# Nanobody mutations against a Microviridae nonstructural protein

The target is a nonstructural protein from unclassified Microviridae, possibly a single domain of it.

Target sequence: MKIFTVHDSKAEAYLPPFYMKTKGEALRAFETTVKDTNSQFNKYPHDYTLVELGNFDENSAAIVTHQAPLILANASEYIH

Starting nanobody, numbered sequentially along the chain: EVQLVESGGGLVQAGGSLRLSCVASGILEDYSLLAWYRQPPGNERDWVATITPIIINYADSVKGRFTVSRDNAKNTLYLQMNSLEPEDTATYYCWDDDRNIWGQGTLVTVSS

The predicted pose of the binder on its target:
């Protein structure tokens, strides 16, 4: 499992992390959240950045993080 | 092929609670956007809540009283409704954004 979160630059904080098997699934979940006109990601898209934190090994329960969060996308990339 | 079926509606007194269920006939994708809407009698359909793997968001009128949750193992979306008010009287619908499908709705009536 890969570990992801979203950085909120106004709050200067990260949302609770979530898990997906692939980066592609995380990008789909982020895009659908951004395109929801009821979400803060849609209303303030420059503030929200999807990042990958690391990996969770389902067999050993080991968590291994990247040296720094890996930036994947900003919400403004899905807004026209 | 995939259908959504809401259940759990009924008559309840003000201040009461209900839990609605929305069961999908197929697999709901983990990355999907699911939502609850409601249509009060004689009015338009209003957004209630949205859930994605990233966020849960509520309409201001239901914040603190309603809780949405999802059980992927059961392909089921839930809406826990507490502190119900007569204004919550509506037909409640679930929505799957990825498939662009609605459920049939379940009627909730809140009496004073």

All structures and changes in binding described here are computed, and none is measured.

## Pro53→Asp/Ile55→Thr

Both mutations lie in the nanobody's CDR2, where Pro53 rests against target Met20 and Ala29, and Ile55 against target Thr33 and Phe41. The pair is predicted to be severely damaging. No reliable complex emerges, perhaps because a charge and a hydroxyl are costly to bury against this largely nonpolar surface.

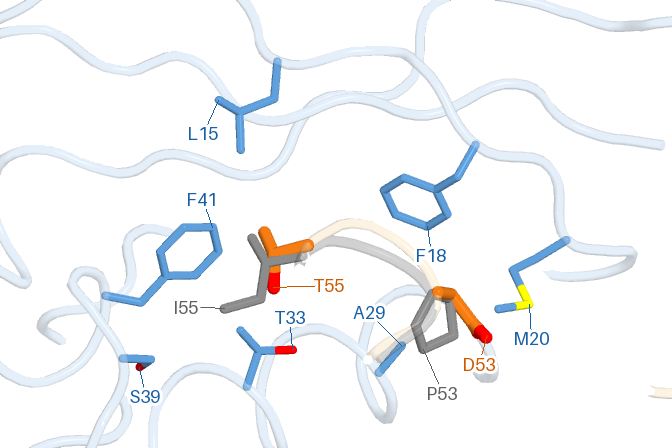
Pro53→Asp/Ile55→Thr overlaid on the parent pose near target Met20, Ala29, Thr33 and Phe41, with old side chains gray, new ones orange and target residues blue. These views use one predicted model apiece and draw its polar contacts as dashes; the description keeps to bonds found in a majority of the models.

## Asn57→Leu

Asn57, also in CDR2, hydrogen-bonds to the backbone of Asn38 in a target loop. Leucine is predicted to weaken binding greatly, leaving the nanobody's position uncertain. Its side chain cannot form that bond, on which this parent sequence may depend.

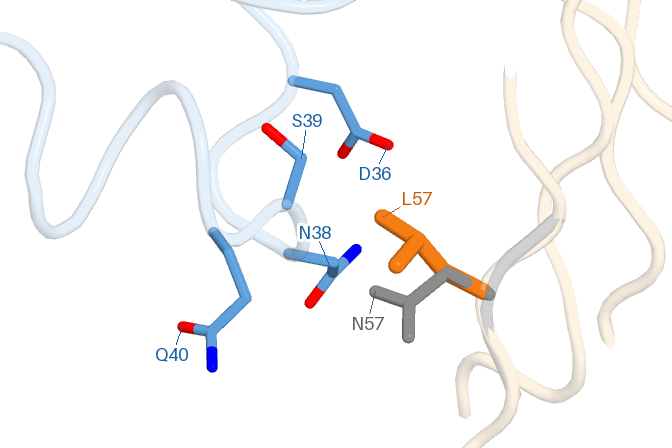
Asn57→Leu overlaid on the parent pose beside target Asn38 and Ser39.

## Pro53→Met/Asn57→Ala

This candidate replaces both the proline that meets target Met20 and Ala29 and the asparagine bonded to target Asn38. The predicted damage is heavy, with no dependable pose. Methionine stays nonpolar but lacks proline's rigidity, while alanine gives up the hydrogen bond; either could be responsible.

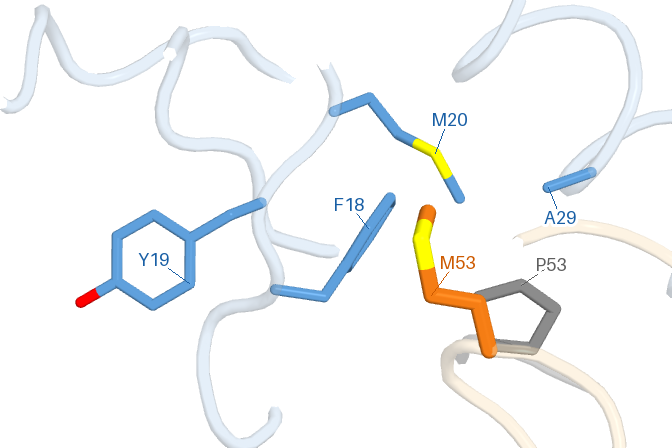
Pro53→Met overlaid on the parent pose near target Phe18, Met20 and Ala29.

## Tyr31→Thr/Thr52→Ser

Tyr31 in CDR1 lies along the target's helical residues Glu25, Arg28 and Ala29, hydrogen-bonding to Arg28. Thr52 in CDR2 both touches and hydrogen-bonds to target Thr33. Shrinking the two is predicted to weaken binding sharply. The complex becomes uncertain, plausibly because hydroxyls alone cannot replace the surface supplied by a ring and a methyl group.

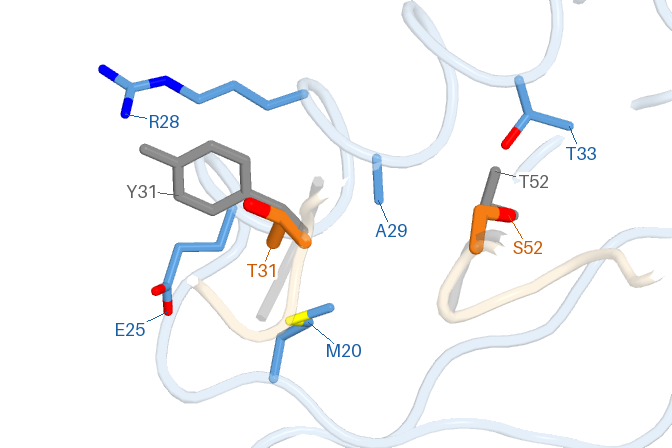
Tyr31→Thr/Thr52→Ser overlaid on the parent pose near target Glu25, Arg28, Ala29 and Thr33.

## Pro53→Leu/Ile55→Leu/Asn57→Gln

These CDR2 positions contact target Met20 and Ala29, Thr33 and Phe41, and the Asn38 backbone, respectively. Although each keeps its broad chemical class, the combination is predicted to be highly damaging and yields no trustworthy pose. Shape and reach may matter here as much as polarity.

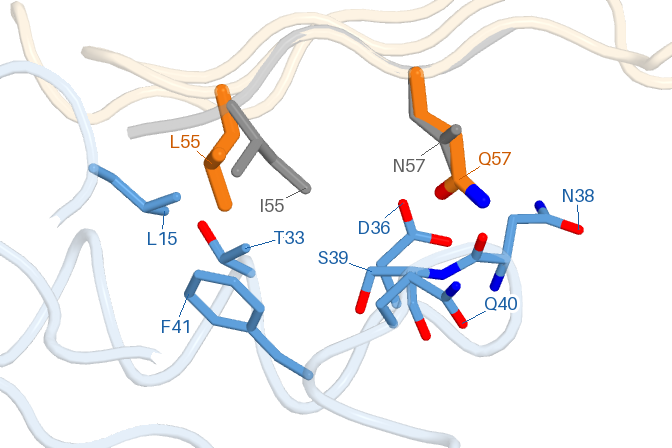
Ile55→Leu/Asn57→Gln overlaid on the parent pose near target Thr33, Asn38 and Phe41.

## Tyr31→Phe/Thr52→Ser/Asn57→Thr

The original residues hydrogen-bond to target Arg28, Thr33 and Asn38, in that order. Binding is predicted to weaken drastically, and the nanobody cannot be placed with confidence. Phenylalanine drops a hydroxyl, serine a methyl and threonine the amide, so modest losses may be accumulating.

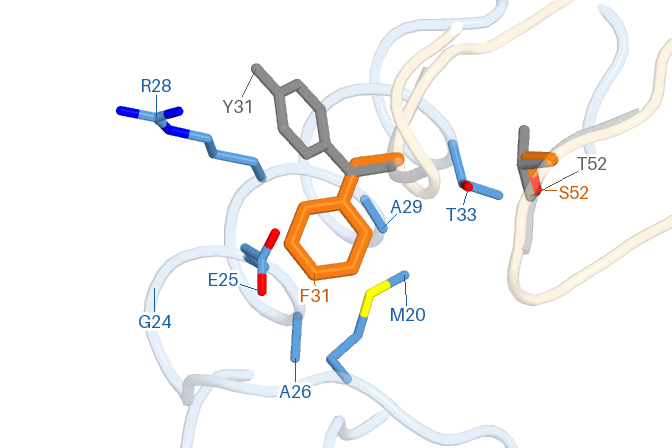
Tyr31→Phe/Thr52→Ser overlaid on the parent pose near target Arg28, Ala29 and Thr33.

## Asn57→Asp

The amide bonded to the backbone of target Asn38 becomes a carboxylate of similar size. This is predicted to be damaging, though less so than the earlier mutations. The pose shifts, and Asp57 only grazes Asn38. Aspartate cannot donate a side-chain hydrogen bond, and its charge may sit poorly near target Asp36.

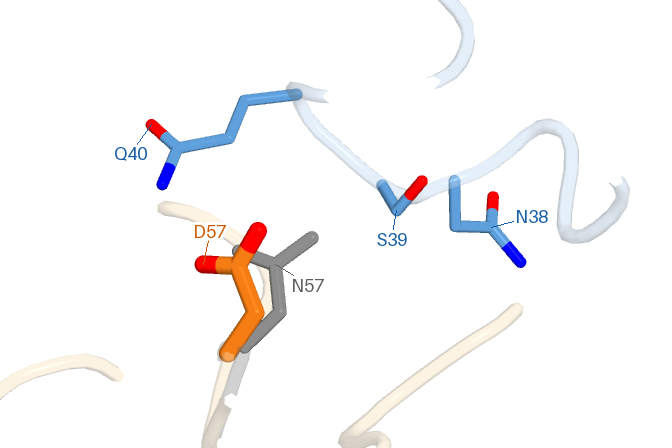
Asn57→Asp beside target Asn38, Ser39 and Gln40.

## Thr50→Arg/Ile54→Val

In CDR2, Thr50 scarcely reaches target Asp36, whereas Ile54 nestles among target Val6, Phe18, Ala29, Phe30 and Phe41. The candidate is predicted to weaken binding greatly and has no convincing pose. Valine may underfill that hydrophobic pocket, although its effect cannot be separated from the arginine's.

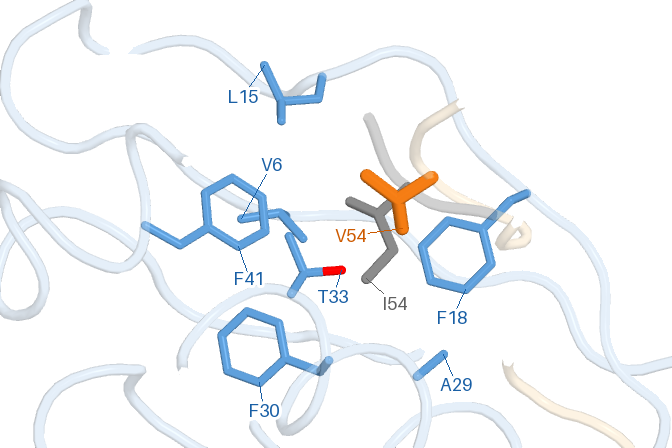
Ile54→Val among target Val6, Phe18, Ala29, Phe30 and Phe41.

## Tyr31→Asp/Ile54→Leu

Here the tyrosine against target Glu25, Arg28 and Ala29 changes along with the isoleucine in the target's phenylalanine-lined pocket. Together they are predicted to be very damaging, with no credible complex. Aspartate trades the ring for a negative charge near Glu25, and leucine's different branching may fit the pocket poorly. The starting nanobody remains the parent sequence.

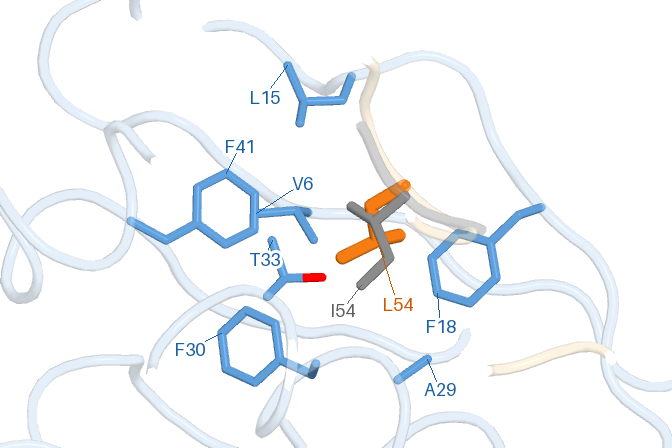
Ile54→Leu overlaid on the parent pose among target Val6, Phe18, Phe30 and Phe41.

## Asp30→Ser/Thr50→Arg/Asn57→Leu

Asp30 in CDR1 only brushes target Met20, Thr50 is marginally in contact with target Asp36, and Asn57 bonds to the target's Asn38 backbone. This combination is predicted to strengthen binding and becomes the parent sequence.

Ser30 hydrogen-bonds to target Glu25, which aspartate would tend to repel. Arg50 forms a salt bridge with target Asp36 and leans on Asn38, while Leu57 rests on target Asn38 and Ser39. The nanobody's Leu33 loses its contact with target Thr32. Since Asn57→Leu alone is predicted to be damaging, its effect evidently depends on context: the new polar contacts may hold the complex well enough for leucine to settle against the loop.

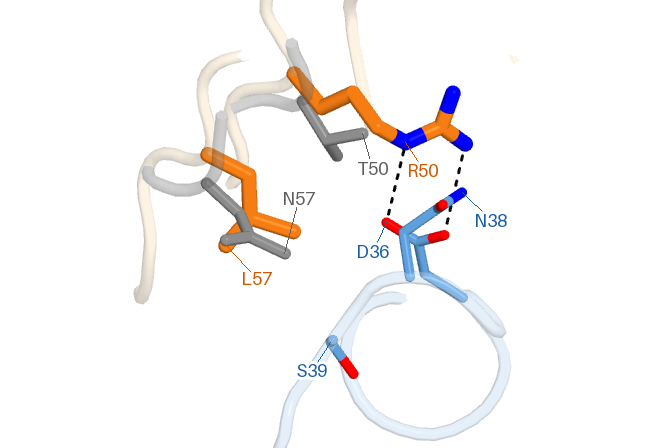
Thr50→Arg/Asn57→Leu beside target Asp36, Asn38 and Ser39.

## Arg50→Thr

Restoring threonine removes the arginine that pairs with target Asp36 and touches Asn38. The reversion is predicted to weaken binding severely, and the pose is no longer reliable. This isolates Arg50 as important in the present parent, probably because threonine has neither its reach nor its charge.

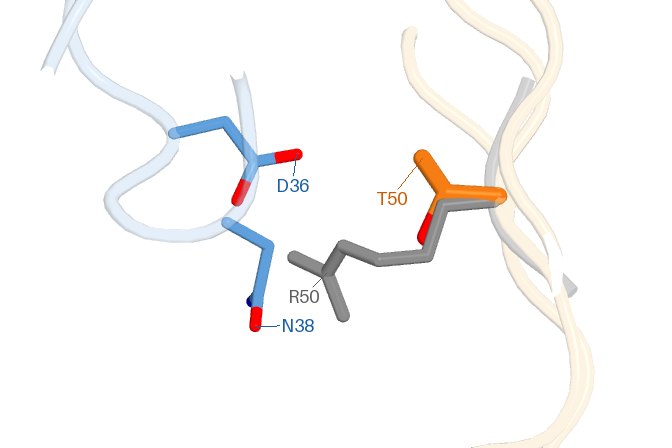
Arg50→Thr overlaid on the parent pose near target Asp36 and Asn38.

## Ser30→Ala/Tyr31→Met/Leu57→Tyr

Ser30 bonds to target Glu25, Tyr31 covers target Arg28 and Ala29, and Leu57 meets target Asn38 and Ser39. The predicted effect is strongly damaging, without a well-defined complex. The lost serine hydroxyl, the missing ring at 31 and the added bulk at 57 are all plausible causes.

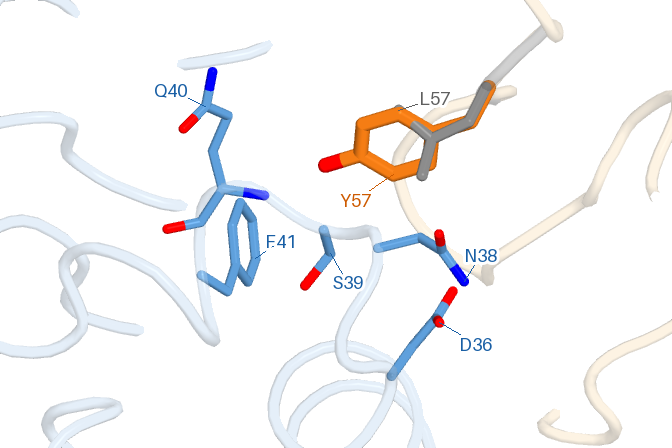
Leu57→Tyr overlaid on the parent pose near target Asn38, Ser39 and Gln40.

## Tyr31→Glu/Thr52→His/Pro53→Asn

Tyr31 sits on target Arg28 and Ala29, Thr52 bonds to target Thr33, and Pro53 touches target Met20 and Ala29. Replacing them is predicted to weaken binding greatly. No dependable pose remains. Histidine may crowd Thr33, while glutamate and asparagine bring polar groups toward nonpolar Ala29.

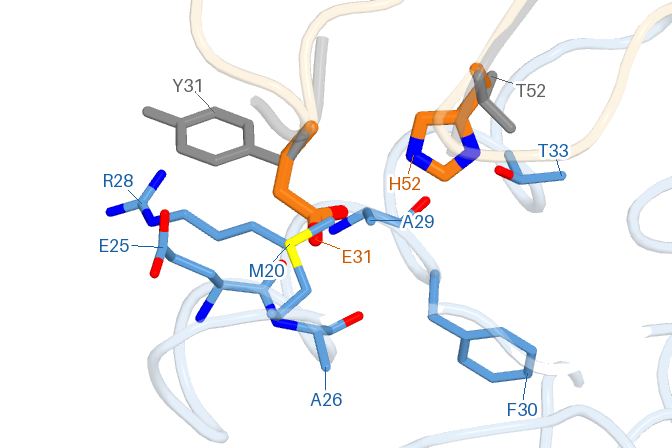
Tyr31→Glu/Thr52→His overlaid on the parent pose near target Arg28, Ala29 and Thr33.

## Tyr31→Thr/Leu57→Lys

This candidate alters the ring on target Arg28 and Ala29 and the leucine on target Asn38 and Ser39. It is predicted to be severely damaging, leaving the binding arrangement unresolved. Threonine probably covers less of the helix, and lysine may put an unwelcome second positive charge near the nanobody's Arg50.

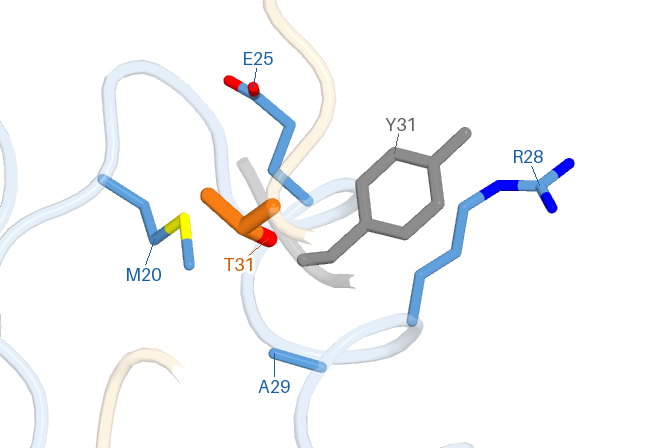
Tyr31→Thr overlaid on the parent pose near target Glu25, Arg28 and Ala29.

## Leu28→Ile/Ser32→Ala

In CDR1, Leu28 makes no lasting contact with the target, and Ser32 only skims target Thr32. The pair is predicted to be advantageous and is carried into the parent sequence. Ile28 likewise makes no sustained contact, and Ala32 still just grazes Thr32, so contacts do not explain the gain. An effect on the shape of CDR1 is possible.

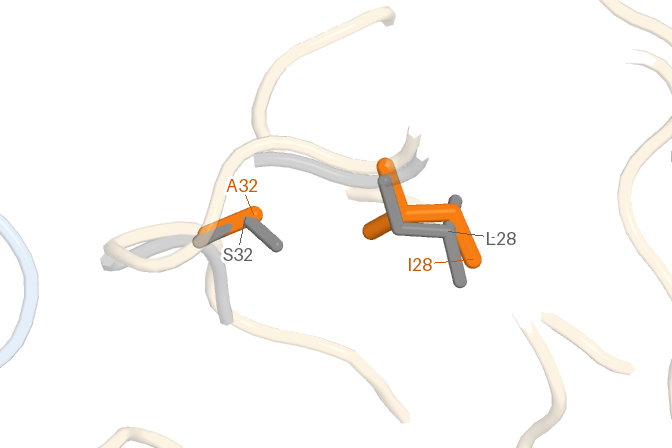
Leu28→Ile/Ser32→Ala, with no target residue close enough to be drawn.

## Arg50→Gly

Glycine removes the whole side chain that engages target Asp36 and Asn38. A large weakening of binding is predicted, with no trustworthy pose. Glycine may also loosen the backbone, but the matching result with threonine points to the missing arginine contacts.

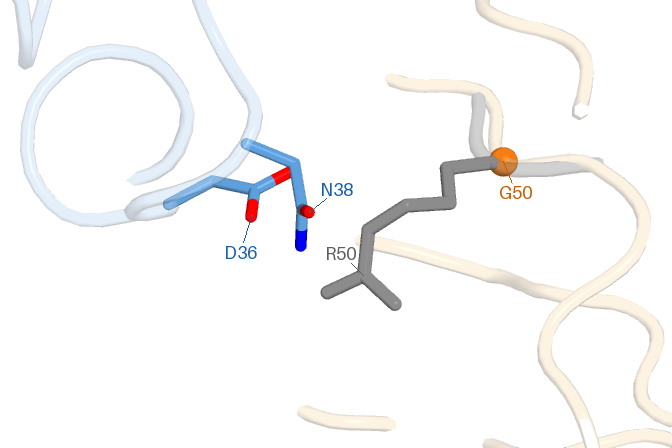
Arg50→Gly overlaid on the parent pose near target Asp36 and Asn38.

## Leu33→Met

Leu33 in CDR1 lies against target Asp36, the partner of the nanobody's Arg50. Conservative as it looks, methionine is predicted to be highly damaging, and the nanobody's placement becomes uncertain. Contacts offer no clear explanation, though leucine's compact, branched shape may suit the space beside the salt bridge.

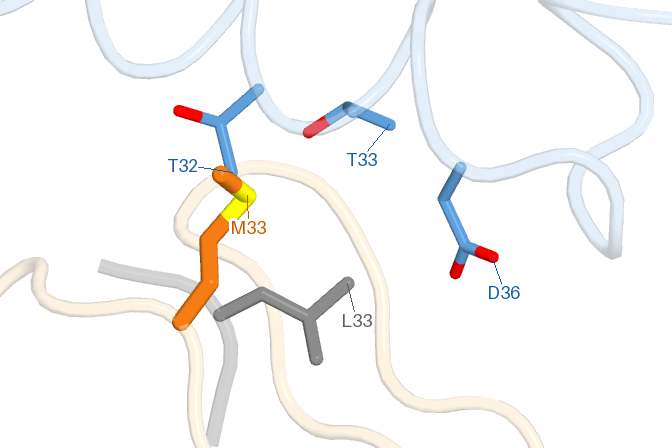
Leu33→Met overlaid on the parent pose near target Thr32, Thr33 and Asp36.

## Tyr31→Ser/Leu33→Lys/Arg50→Met

Tyr31 contacts target Arg28 and Ala29, while Leu33 and Arg50 converge on target Asp36, with Arg50 also touching Asn38. The candidate is predicted to weaken binding substantially, a large loss like the preceding one.

Lys33 takes over the salt bridge to Asp36 and touches target Thr32, while Met50 merely rests against Asp36. Ser31 keeps only Ala29. Elsewhere, the nanobody's Ile54 loses target Val6, and Ile55 loses target Ser39. A relocated salt bridge apparently cannot make up for the packing lost around it.

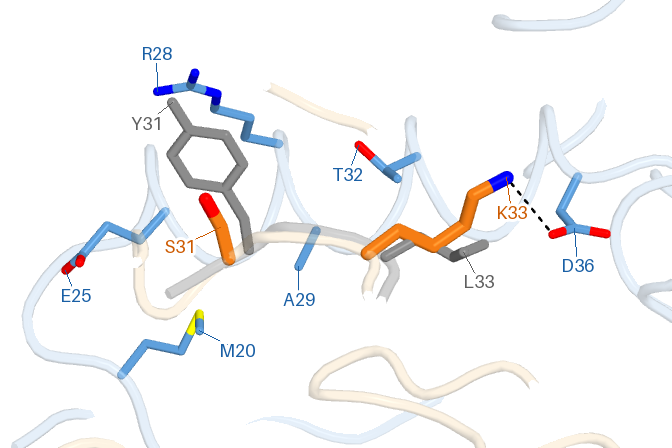
Tyr31→Ser/Leu33→Lys near target Arg28, Ala29, Thr32 and Asp36.

## Asn100→Lys

Asn100 in CDR3 has no persistent contact with the target. Lysine is predicted to strengthen binding, and the mutation is kept. Lys100 forms no stable contact either, so the modelled interface does not account for the improvement. Longer-range electrostatics could contribute, but that is conjecture.

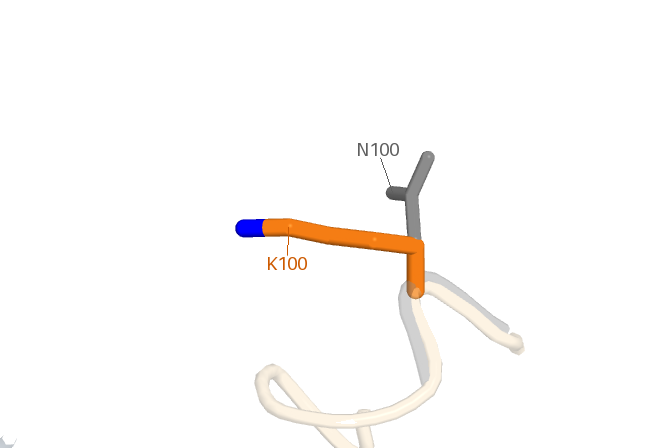
Asn100→Lys, with no target residue near enough to be drawn.

## Leu28→Ile/Asp30→Ser/Ser32→Ala/Thr50→Arg/Asn57→Leu/Asn100→Lys

The best design overall carries these mutations. It is predicted to bind far more strongly than the starting nanobody, and its interface is modelled with confidence.

Final sequence: EVQLVESGGGLVQAGGSLRLSCVASGIIESYALLAWYRQPPGNERDWVARITPIIILYADSVKGRFTVSRDNAKNTLYLQMNSLEPEDTATYYCWDDDRKIWGQGTLVTVSS

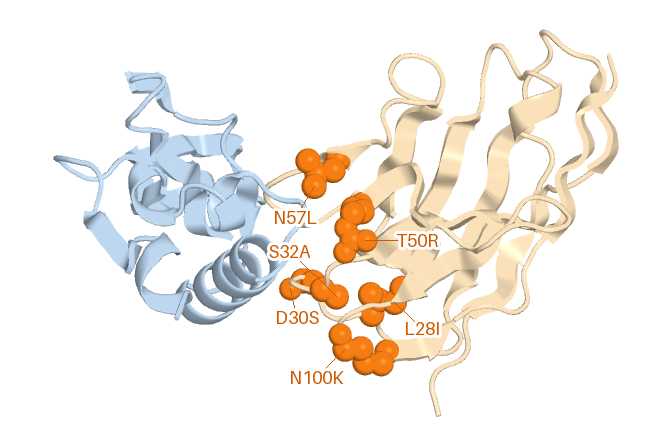
The whole final complex, with the target pale blue, the nanobody pale orange and side chains that differ from the start as orange spheres.

The predictions favor a hydrophobic center supplied by CDR2. Ile54 sits among target Phe18, Ala29, Phe30 and Phe41, flanked by Pro53 on target Met20 and Ala29 and Ile55 on target Thr33, Ser39 and Phe41. Thr52 adds a small hydrogen-bonding side chain at target Thr33. On the helix, Tyr31 offers target Arg28 both a ring and a hydrogen bond, and neutral Ser30 bonds to target Glu25. These positions change only in combinations, so their individual requirements remain inferred.

The clearest preference is for a long, positively charged arginine at 50, reaching target Asp36 and Asn38, with leucine retained at 33. Framework Trp47 also rests on target Asn38. Position 57 depends on context: asparagine is favored in the starting sequence, while leucine is accommodated alongside Ser30 and Arg50. Ile28 with Ala32, and Lys100, improve the prediction without adding evident contacts.

The predictions argue against shortening Arg50, swapping Leu33 for methionine, or replacing Asn57 on its own with leucine or aspartate. They also disfavor every tested combination that alters Tyr31 or residues 52 to 55, even where the replacements look chemically similar.